The surface we are looking at has two parts: a stretch of strands and loops at the start of the target's chain, and one face of a neighbouring helix. It belongs to a STAS domain-containing protein from Streptomyces, and the binder covering it is an antibody Fv. Every structure and effect I describe is a structural model's prediction, plausible but untested by experiment.

Here is the target: MLVSHALKDGVLHLRLLRELDVTSRAAAALEIEAIVSAYRPGRVLLEFPTPCPSPASFSALARARRMCASLGIALTASGPGSVPLQAPGSAPPARTA

And here is the starting antibody: VH: QVQLQQSGPEVVKPGASVKMSCKASGYTFTGGNMHWVRQKPGQGLDWIGYILPAAGYADYDEKFKGKATLTSDTSTSTAYMELSSLRSEDTAVYYCARLERGPESNYAFDYWGQGTLVTVSS VL: DIVMTQSPDSLAVSLGERVTMNCKSSQSLYWSSFNKNFLAWYQQKPGQSPKLLIYWASTRASGVPDRFSGSGSGTDFTLTISSVQAEDVAVYYCQQSLIGYTFGGGTKLEIK

Predicted structure:
């Protein structure tokens, strides 16, 4: 089991239980698809275990977004406790002392 | 009135497999998830796994992977568990329990079957 | 993996006494998006299937007498029976449903 899930007010809440790697990202995507298919929600909130997802976890997010879009389902992603995710290319510029 | 009716007791030899059933009534079968729980004689409750009948997806606690196989038949509103390669330590009562999906869900097991006793005797 | 620890393992009380029993989880069961703790309590009377008593840590299930109450948040939870009745002889289990579905070891309640 890689994903916890619960429904509240038409929003399917998914919690990724740990950071993914190359070997687990496909299994996580299949699990998310099964849960979304069973619930048929209006919206999905996907919570990551950190605000800075690993490359494999970010890849799974991109797959989940495409799948939800194809079904007409809005997907929002966040870090723990609804903290905004940090995009991989959004690191602050290096400061010259 | 939600009811979960489980199949009768089984007595089997070591190495055998058993397939038990849990027939649901009183609710839309695909509107809930079915969980399975083991209770060895005189011991506590062990979660085995669950099935999402609406998607045909099952997942398991790690120690039951390879031991238990969960399936369902939505046309008969019945969930199944098959236990393979049985040993004497698998002697237990096996319960099915519902977790309702939807806005009124409490994310707890609100209805339980009566249990199926499996006895593995040498 | 979340470990659920119940205490005491057993207790014996007189009819009408107040009883408390504890459940601890190795991780917080609070999900902020829901503003809920994913903890349930079950009663299992001798020879019977478990029965849901409490969900969301403190909400009584339908048909559960007022003498049963749940409290706690995060990692520490308590089930209280305000005035024990003869029919309350059972084993009581807590369960988390936030990360998988894990039961505690149980607390056996007996009447002296």
């Amino acid at each position: 089991m890689l994903v916890s899930h619960a429904l509240k007010d038409g929003v399917l809440h998914l919690r990724l239980l740990r950071e993914l790697d190359v070997t687990s990202r496909a299994a996580a995507a299949l699990e998310i698809e099964a849960i979304v298919s069973a619930y048929r929600p209006g919206r999905v909130l996907l919570e990551f275990p950190t605000p800075c997802p690993s490359p494999a976890s970010f890849s799974a997010l991109a797959r989940a977004r495409r799948m939800c879009a194809s079904l007409g389902i809005a997907l929002t992603a966040s870090g723990p406790g609804s903290v905004p995710l940090q995009a991989p290319g959004s690191a602050p510029p290096a400061r010259t002392a | 009135q939600v009811q979960l009716q489980q199949s009768g007791p089984e007595v089997v030899k070591p190495g055998a497999s058993v397939k038990m059933s849990c027939k649901a009534s009183g609710y839309t079968f695909t509107g809930g998830n079915m969980h399975w729980v083991r209770q060895k004689p005189g011991q506590g409750l062990d979660w085995i796994g669950y099935i999402l009948p609406a998607a045909g997806y099952a997942d398991y606690d790690e120690k039951f992977k390879g031991k238990a196989t969960l399936t369902s038949d939505t046309s008969t509103s019945t969930a199944y568990m098959e236990l393979s390669s049985l040993r004497s330590e698998d002697t237990a009562v096996y319960y099915c329990a519902r977790l309702e999906r939807g806005p009124e869900s409490n994310y707890a097991f609100d209805y339980w079957g009566q249990g199926t006793l499996v006895t593995v005797s040498s | 993996d979340i470990v659920m620890t119940q205490s005491p393992d057993s207790l014996a009380v007189s009819l009408g006494e107040r009883v408390t029993m504890n459940c601890k989880s190795s991780q917080s069961l609070y999900w902020s998006s829901f503003n809920k703790n994913f903890l349930a309590w079950y009663q299992q009377k001798p020879g019977q299937s478990p029965k849901l008593l409490i969900y969301w840590a403190s909400t009584r299930a339908s048909g559960v007498p007022d003498r049963f109450s749940g409290s706690g948040s995060g990692t520490d939870f308590t089930l209280t029976i305000s005035s024990v009745q003869a029919e309350d002889v059972a084993v009581y289990y807590c369960q988390q449903s936030l990360i998988g579905y894990t039961f505690g070891g149980g607390t056996k309640l007996e009447i002296k």

Binder residues carry HC or LC, for heavy or light chain, and are numbered sequentially along each chain rather than by an antibody scheme. Residues without a prefix are the target's. At the outset, HC CDR2 lies against the helix, LC CDR1 covers the strands, and both chains gather around Met1. Each variant is built on the best design so far, the incumbent, and compared with it.

We begin with LC L98W, in CDR3. It underperforms badly in silico. LC Leu98 hydrogen-bonds to Ser4 through its backbone, and with tryptophan the model finds no reliable placement for the antibody. Perhaps the large ring cannot fit where the loop comes so close to the strand.

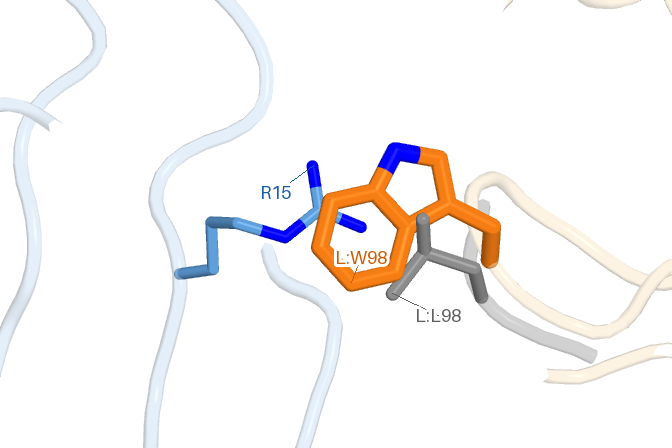
LC L98W near target Arg15, with the old side chain in gray, the new one in orange and target residues in blue. Only one of the repeated predictions is pictured each time, with dashes for its possible hydrogen bonds; only those that persist from model to model count as bonds in the text.

Next is LC F34Y, in CDR1. Predicted binding is essentially unchanged. LC Phe34 rests against Ala6, Leu7, Lys8 and His13, and tyrosine keeps all of that while adding a hydrogen bond to the Leu7 backbone. The new bond may simply repay the cost of taking a hydroxyl out of water. The starting design stays.

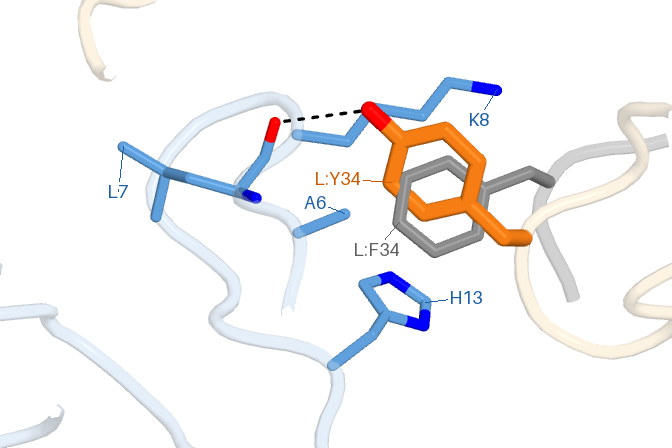
LC F34Y with target Ala6, Leu7, Lys8 and His13.

Now take HC Y57P with LC F34W. By the model, this variant is far less likely to bind, and its pose is uncertain. Proline removes the CDR2 ring that lay on Glu31 and Ala34 of the helix and constrains the backbone, while tryptophan asks for more room on the strands. Either could be responsible.

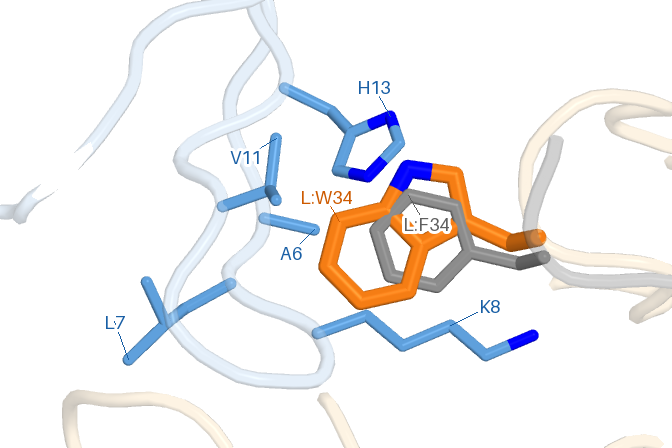
LC F34W, laid onto the earlier design's pose, with target Ala6, Leu7, Lys8, Val11 and His13.

What about LC F38Y, also in CDR1? It is predicted to diminish binding sharply. LC Phe38 touches Ala6, and one added hydroxyl leaves the model without a dependable complex. I would infer that the ring sits in a snug spot with no room, or no partner, for a polar tip.

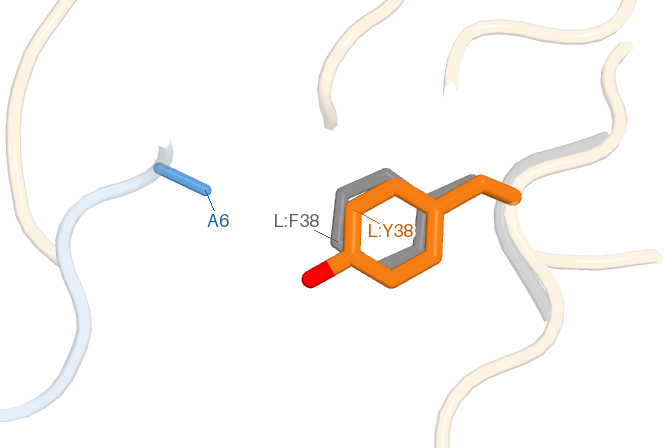
LC F38Y, laid onto the earlier design's pose, with target Ala6.

The pair LC S33R/Y101V underperforms by a wide margin in silico. LC Ser33, in CDR1, only grazes Lys8 and His13, while LC Tyr101, in CDR3, leans on Met1. Arginine brings positive charge near a lysine, and valine takes away an aromatic wall. With no trustworthy pose, we cannot divide the blame.

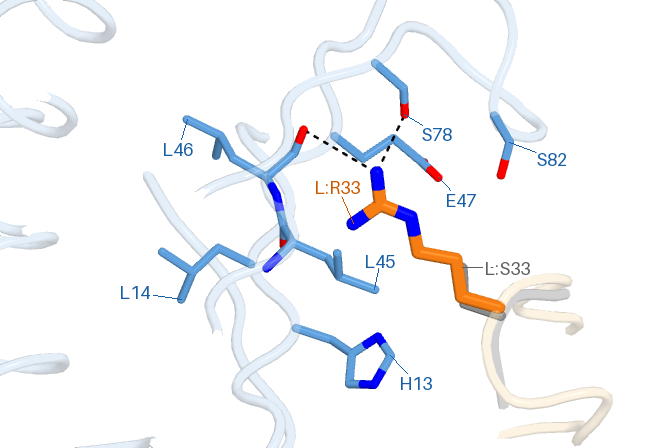
LC S33R, with target residues including His13, Leu14 and Glu47.

Moving across, we have HC L52E/G102D. The model rates it much less likely to bind, and again cannot settle on a pose. HC Leu52, in CDR2, covers Ile35 and Ala38, a greasy patch of helix that should suit a carboxylate poorly. But HC Gly102, which brushes Leu7 from CDR3, also gains charge and loses flexibility, so both edits are suspects.

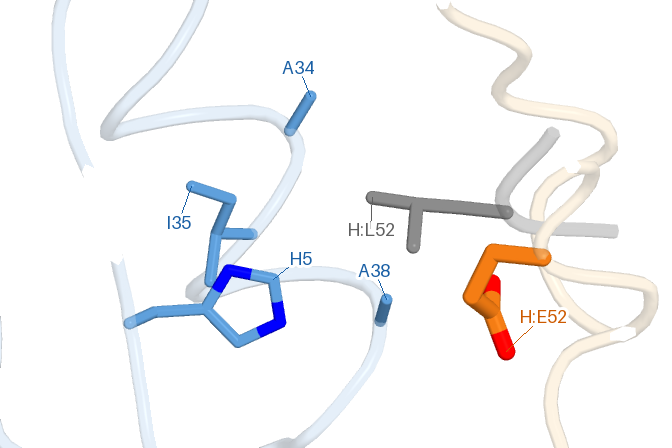
HC L52E with target His5, Ala34, Ile35 and Ala38.

Consider HC N33D, in CDR1. This edit is predicted to boost binding. The asparagine hardly reaches His5 and Tyr39, whereas aspartate hydrogen-bonds to Tyr39. Around it, HC Leu52 picks up Tyr39, and HC Arg101 in CDR3 trades its bond to the Ala38 backbone for bonds to the side chain and backbone of His5. A carboxylate is a strong acceptor for a tyrosine hydroxyl, and it may also help position that arginine. This becomes the incumbent.

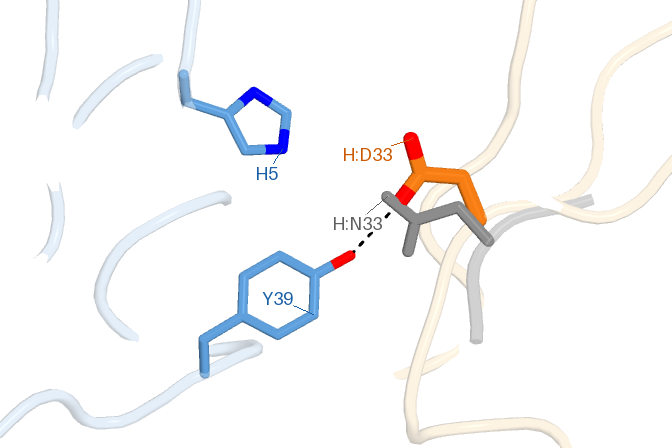
HC N33D with target His5 and Tyr39.

On that background comes LC A61E/L98D, which underperforms in silico. LC position 61, in CDR2, has no lasting contact with the target as either residue. LC Leu98 by now rests against Arg15, and aspartate forms a salt bridge there while keeping the backbone bond to Ser4. Yet HC Asp59 loses its hydrogen bond to the Met1 backbone, and HC Arg101 comes away from Leu7.

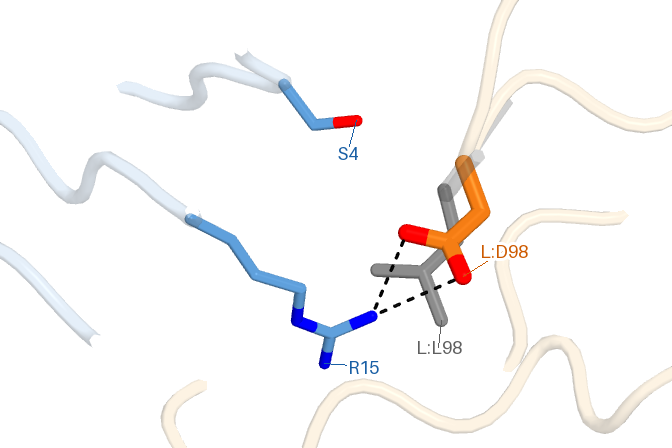
LC L98D with target Ser4 and Arg15.

Then we try HC M34I/A54R. It is about as likely to bind as the incumbent, by the model. HC position 34, in CDR1, stays clear of the target. In CDR2, HC Arg54 extends alanine's contact with Ala38 to Tyr39, and elsewhere the LC Ser33 backbone bonds to Lys8. Against that, the bond from HC Asp33 to Tyr39 disappears, along with some packing on Ala34 and His5. Gains and losses may cancel, and neither edit is kept.

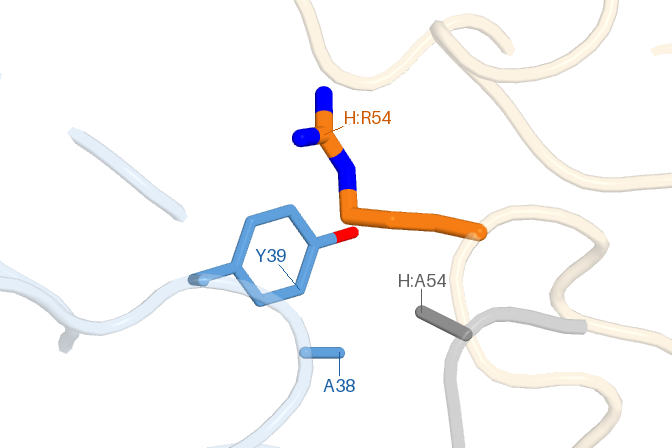
HC A54R with target Ala38 and Tyr39.

Here is LC L98D on its own. Predicted binding falls steeply. Aspartate again makes the salt bridge to Arg15 and keeps the bond to Ser4, and again the HC Asp59 bond to Met1 and the HC Arg101 contact with Leu7 are lost. An exposed ion pair may not pay for dehydrating the charge and giving up leucine's nonpolar surface. The contacts do not explain why the drop is milder alongside LC A61E.

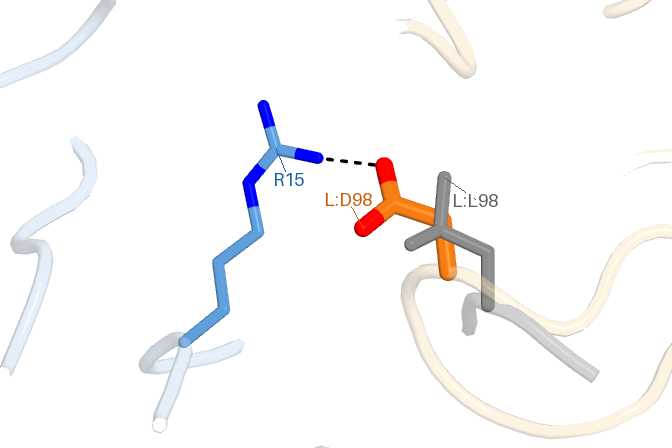
LC L98D with target Arg15.

Two positions along the same loop, we make LC G100N. The model finds it less likely to bind. Glycine only skims Met1 and Ser4. Asparagine does press against Met1, but its neighbour LC Tyr101 stops doing so. It looks like a poor exchange, with a polar amide displacing an aromatic ring from a hydrophobic side chain.

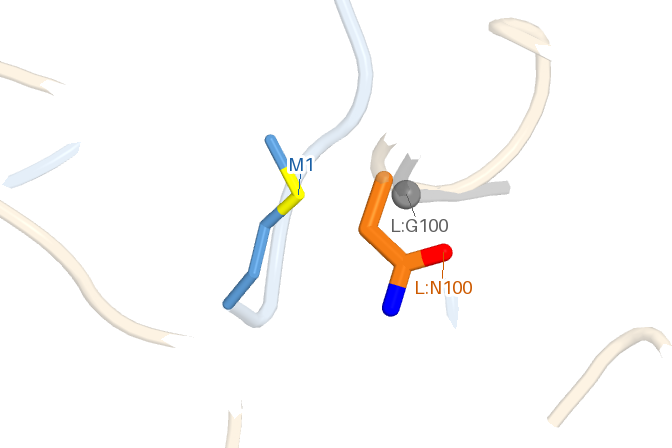
LC G100N with target Met1.

Now combine HC D59E with LC F34R. This variant heavily underperforms in silico. Glutamate, in CDR2, keeps the bond to Met1 but now presses against Glu31, whose like charge was already close. Arginine retains the contacts with Lys8 and His13 but loses those the ring made with Ala6 and Leu7. Each edit puts a charge against its own kind, and we cannot say which matters more.

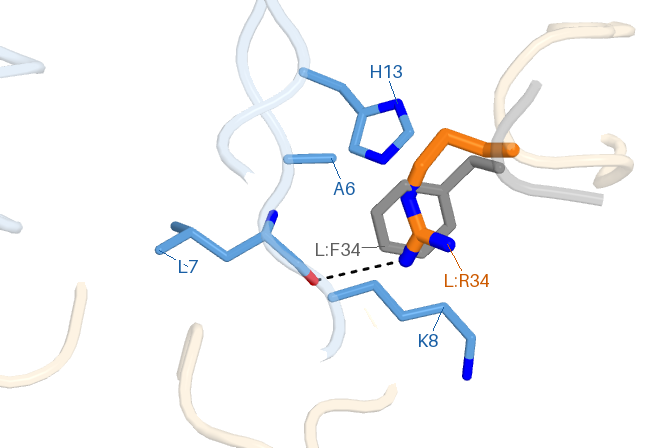
LC F34R with target Ala6, Leu7, Lys8 and His13.

Back at the helix, the edit is HC Y57K. It is predicted to diminish binding. Tyrosine lies across Glu31 and Ala34, but lysine touches only Ala34 and forms no salt bridge with the glutamate. The HC Asp59 bond to Met1 also goes. A flexible chain seems a poor substitute for a flat ring here, even with a complementary charge nearby.

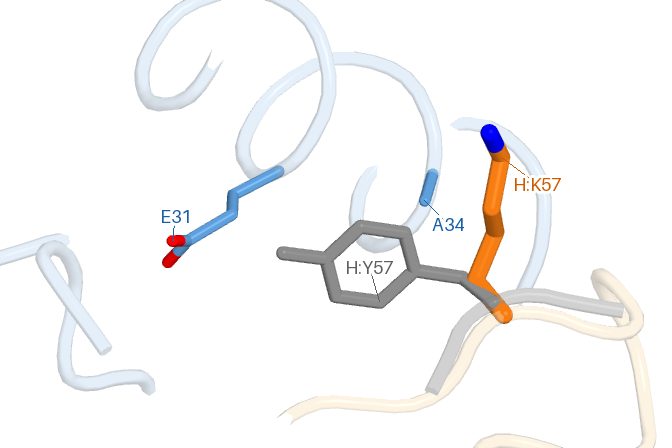
HC Y57K with target Glu31 and Ala34.

Our next variant, HC D33E/A54R, outperforms the incumbent in silico. HC Glu33 hydrogen-bonds to both His5 and Tyr39, where aspartate reached only the tyrosine, and it packs against that ring too. HC Arg54 keeps the contact with Ala38 and reaches Arg40, despite their like charges. Meanwhile HC Leu52 lets go of Tyr39, and LC Leu98 of Arg15. The longer acid is an attractive explanation, but neither edit is tested alone. Both are carried forward.

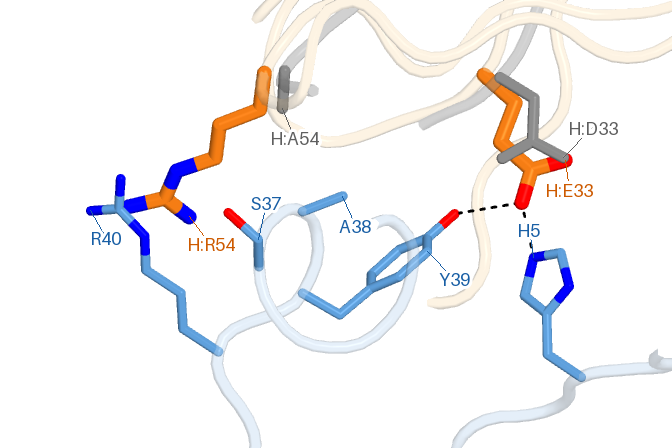
HC D33E/A54R with target His5, Ser37, Ala38, Tyr39 and Arg40.

In CDR3 we now make HC Y107Q. By the model, it is more likely to bind. Tyrosine sits on Ala6 and hydrogen-bonds to the Leu7 backbone, while glutamine makes only glancing contact with His5 and Ala6. HC Leu52 regains Tyr39, and LC Trp31 shifts from Ala6 to Leu14. The contacts do not readily explain the gain, though removing the ring might let its neighbours settle. This is the new incumbent.

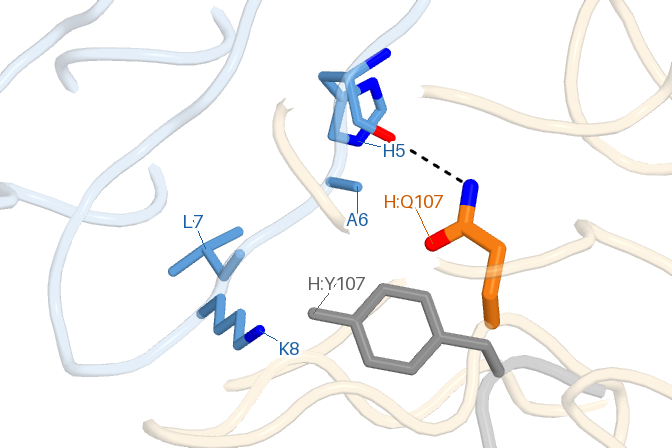
HC Y107Q with target His5, Ala6, Leu7 and Lys8.

Let us look at HC Y57D. It underperforms in silico. Like lysine, aspartate holds on to Ala34 but loses Glu31, and the HC Asp59 bond to Met1 breaks. HC Tyr50 also leaves Met1. Since both signs of charge fare worse, the missing ring is a likelier common cause than repulsion.

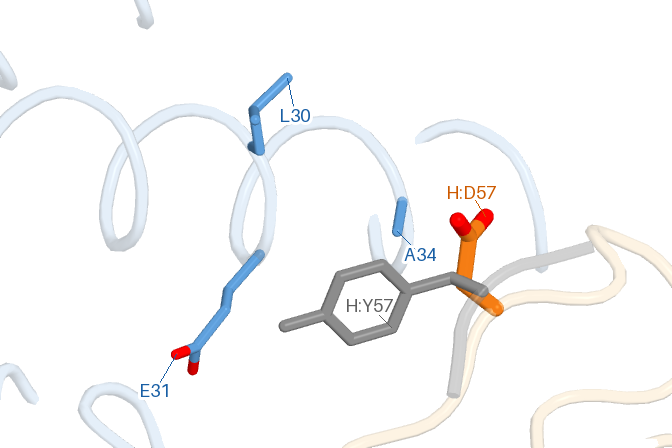
HC Y57D with target Leu30, Glu31 and Ala34.

Turning to LC I99T, in CDR3, we see no appreciable change in predicted binding. Threonine preserves isoleucine's contact with Leu17 and adds a hydrogen bond to Arg15. LC Trp31 returns to Ala6, while HC Asp59 loses its bond to Met1, so losing that bond need not be costly by itself. The incumbent stays.

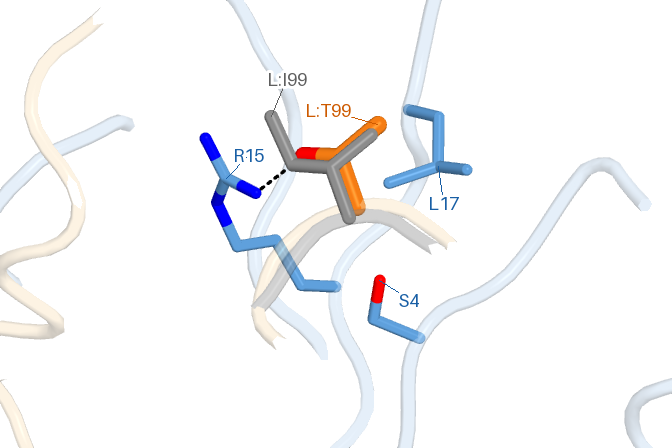
LC I99T with target Ser4, Arg15 and Leu17.

The best design overall therefore carries HC N33E/A54R/Y107Q, with the LC unchanged. It far outperforms the start in silico, and the model is confident of its interface.

Its sequence is: VH: QVQLQQSGPEVVKPGASVKMSCKASGYTFTGGEMHWVRQKPGQGLDWIGYILPRAGYADYDEKFKGKATLTSDTSTSTAYMELSSLRSEDTAVYYCARLERGPESNQAFDYWGQGTLVTVSS VL: DIVMTQSPDSLAVSLGERVTMNCKSSQSLYWSSFNKNFLAWYQQKPGQSPKLLIYWASTRASGVPDRFSGSGSGTDFTLTISSVQAEDVAVYYCQQSLIGYTFGGGTKLEIK

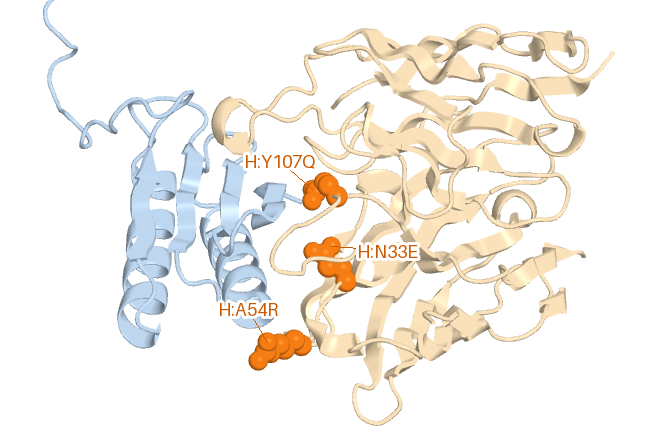
The final complex, with the target in pale blue, the binder in pale orange and side chains that differ from the start as orange spheres.

So what does this target want? At His5 and Tyr39, the predictions favor an acid at HC position 33, with HC Arg101 alongside. The best version pairs glutamate with HC Arg54, which reaches the Ala38 backbone. Along the helix, they favor the ring of HC Tyr57 over Glu31 and Ala34, with HC Leu52 covering Ile35 and Ala38. Met1 sits among the aromatics HC Trp47, HC Tyr50 and LC Tyr101, and glycine at LC position 100 appears to leave them room.

On the strands, LC Trp31 covers His13 through Arg15, and the predictions favor phenylalanine or tyrosine at LC position 34, phenylalanine at LC 38 and leucine at LC 98. Isoleucine and threonine serve equally at LC 99, and glutamine is preferred to tyrosine at HC 107.

They argue against extra bulk at LC 98 or LC 100, a hydroxyl at LC 38, and trading HC Tyr57 or LC Leu98 for a charged residue, even when an opposite charge on the target lies within reach.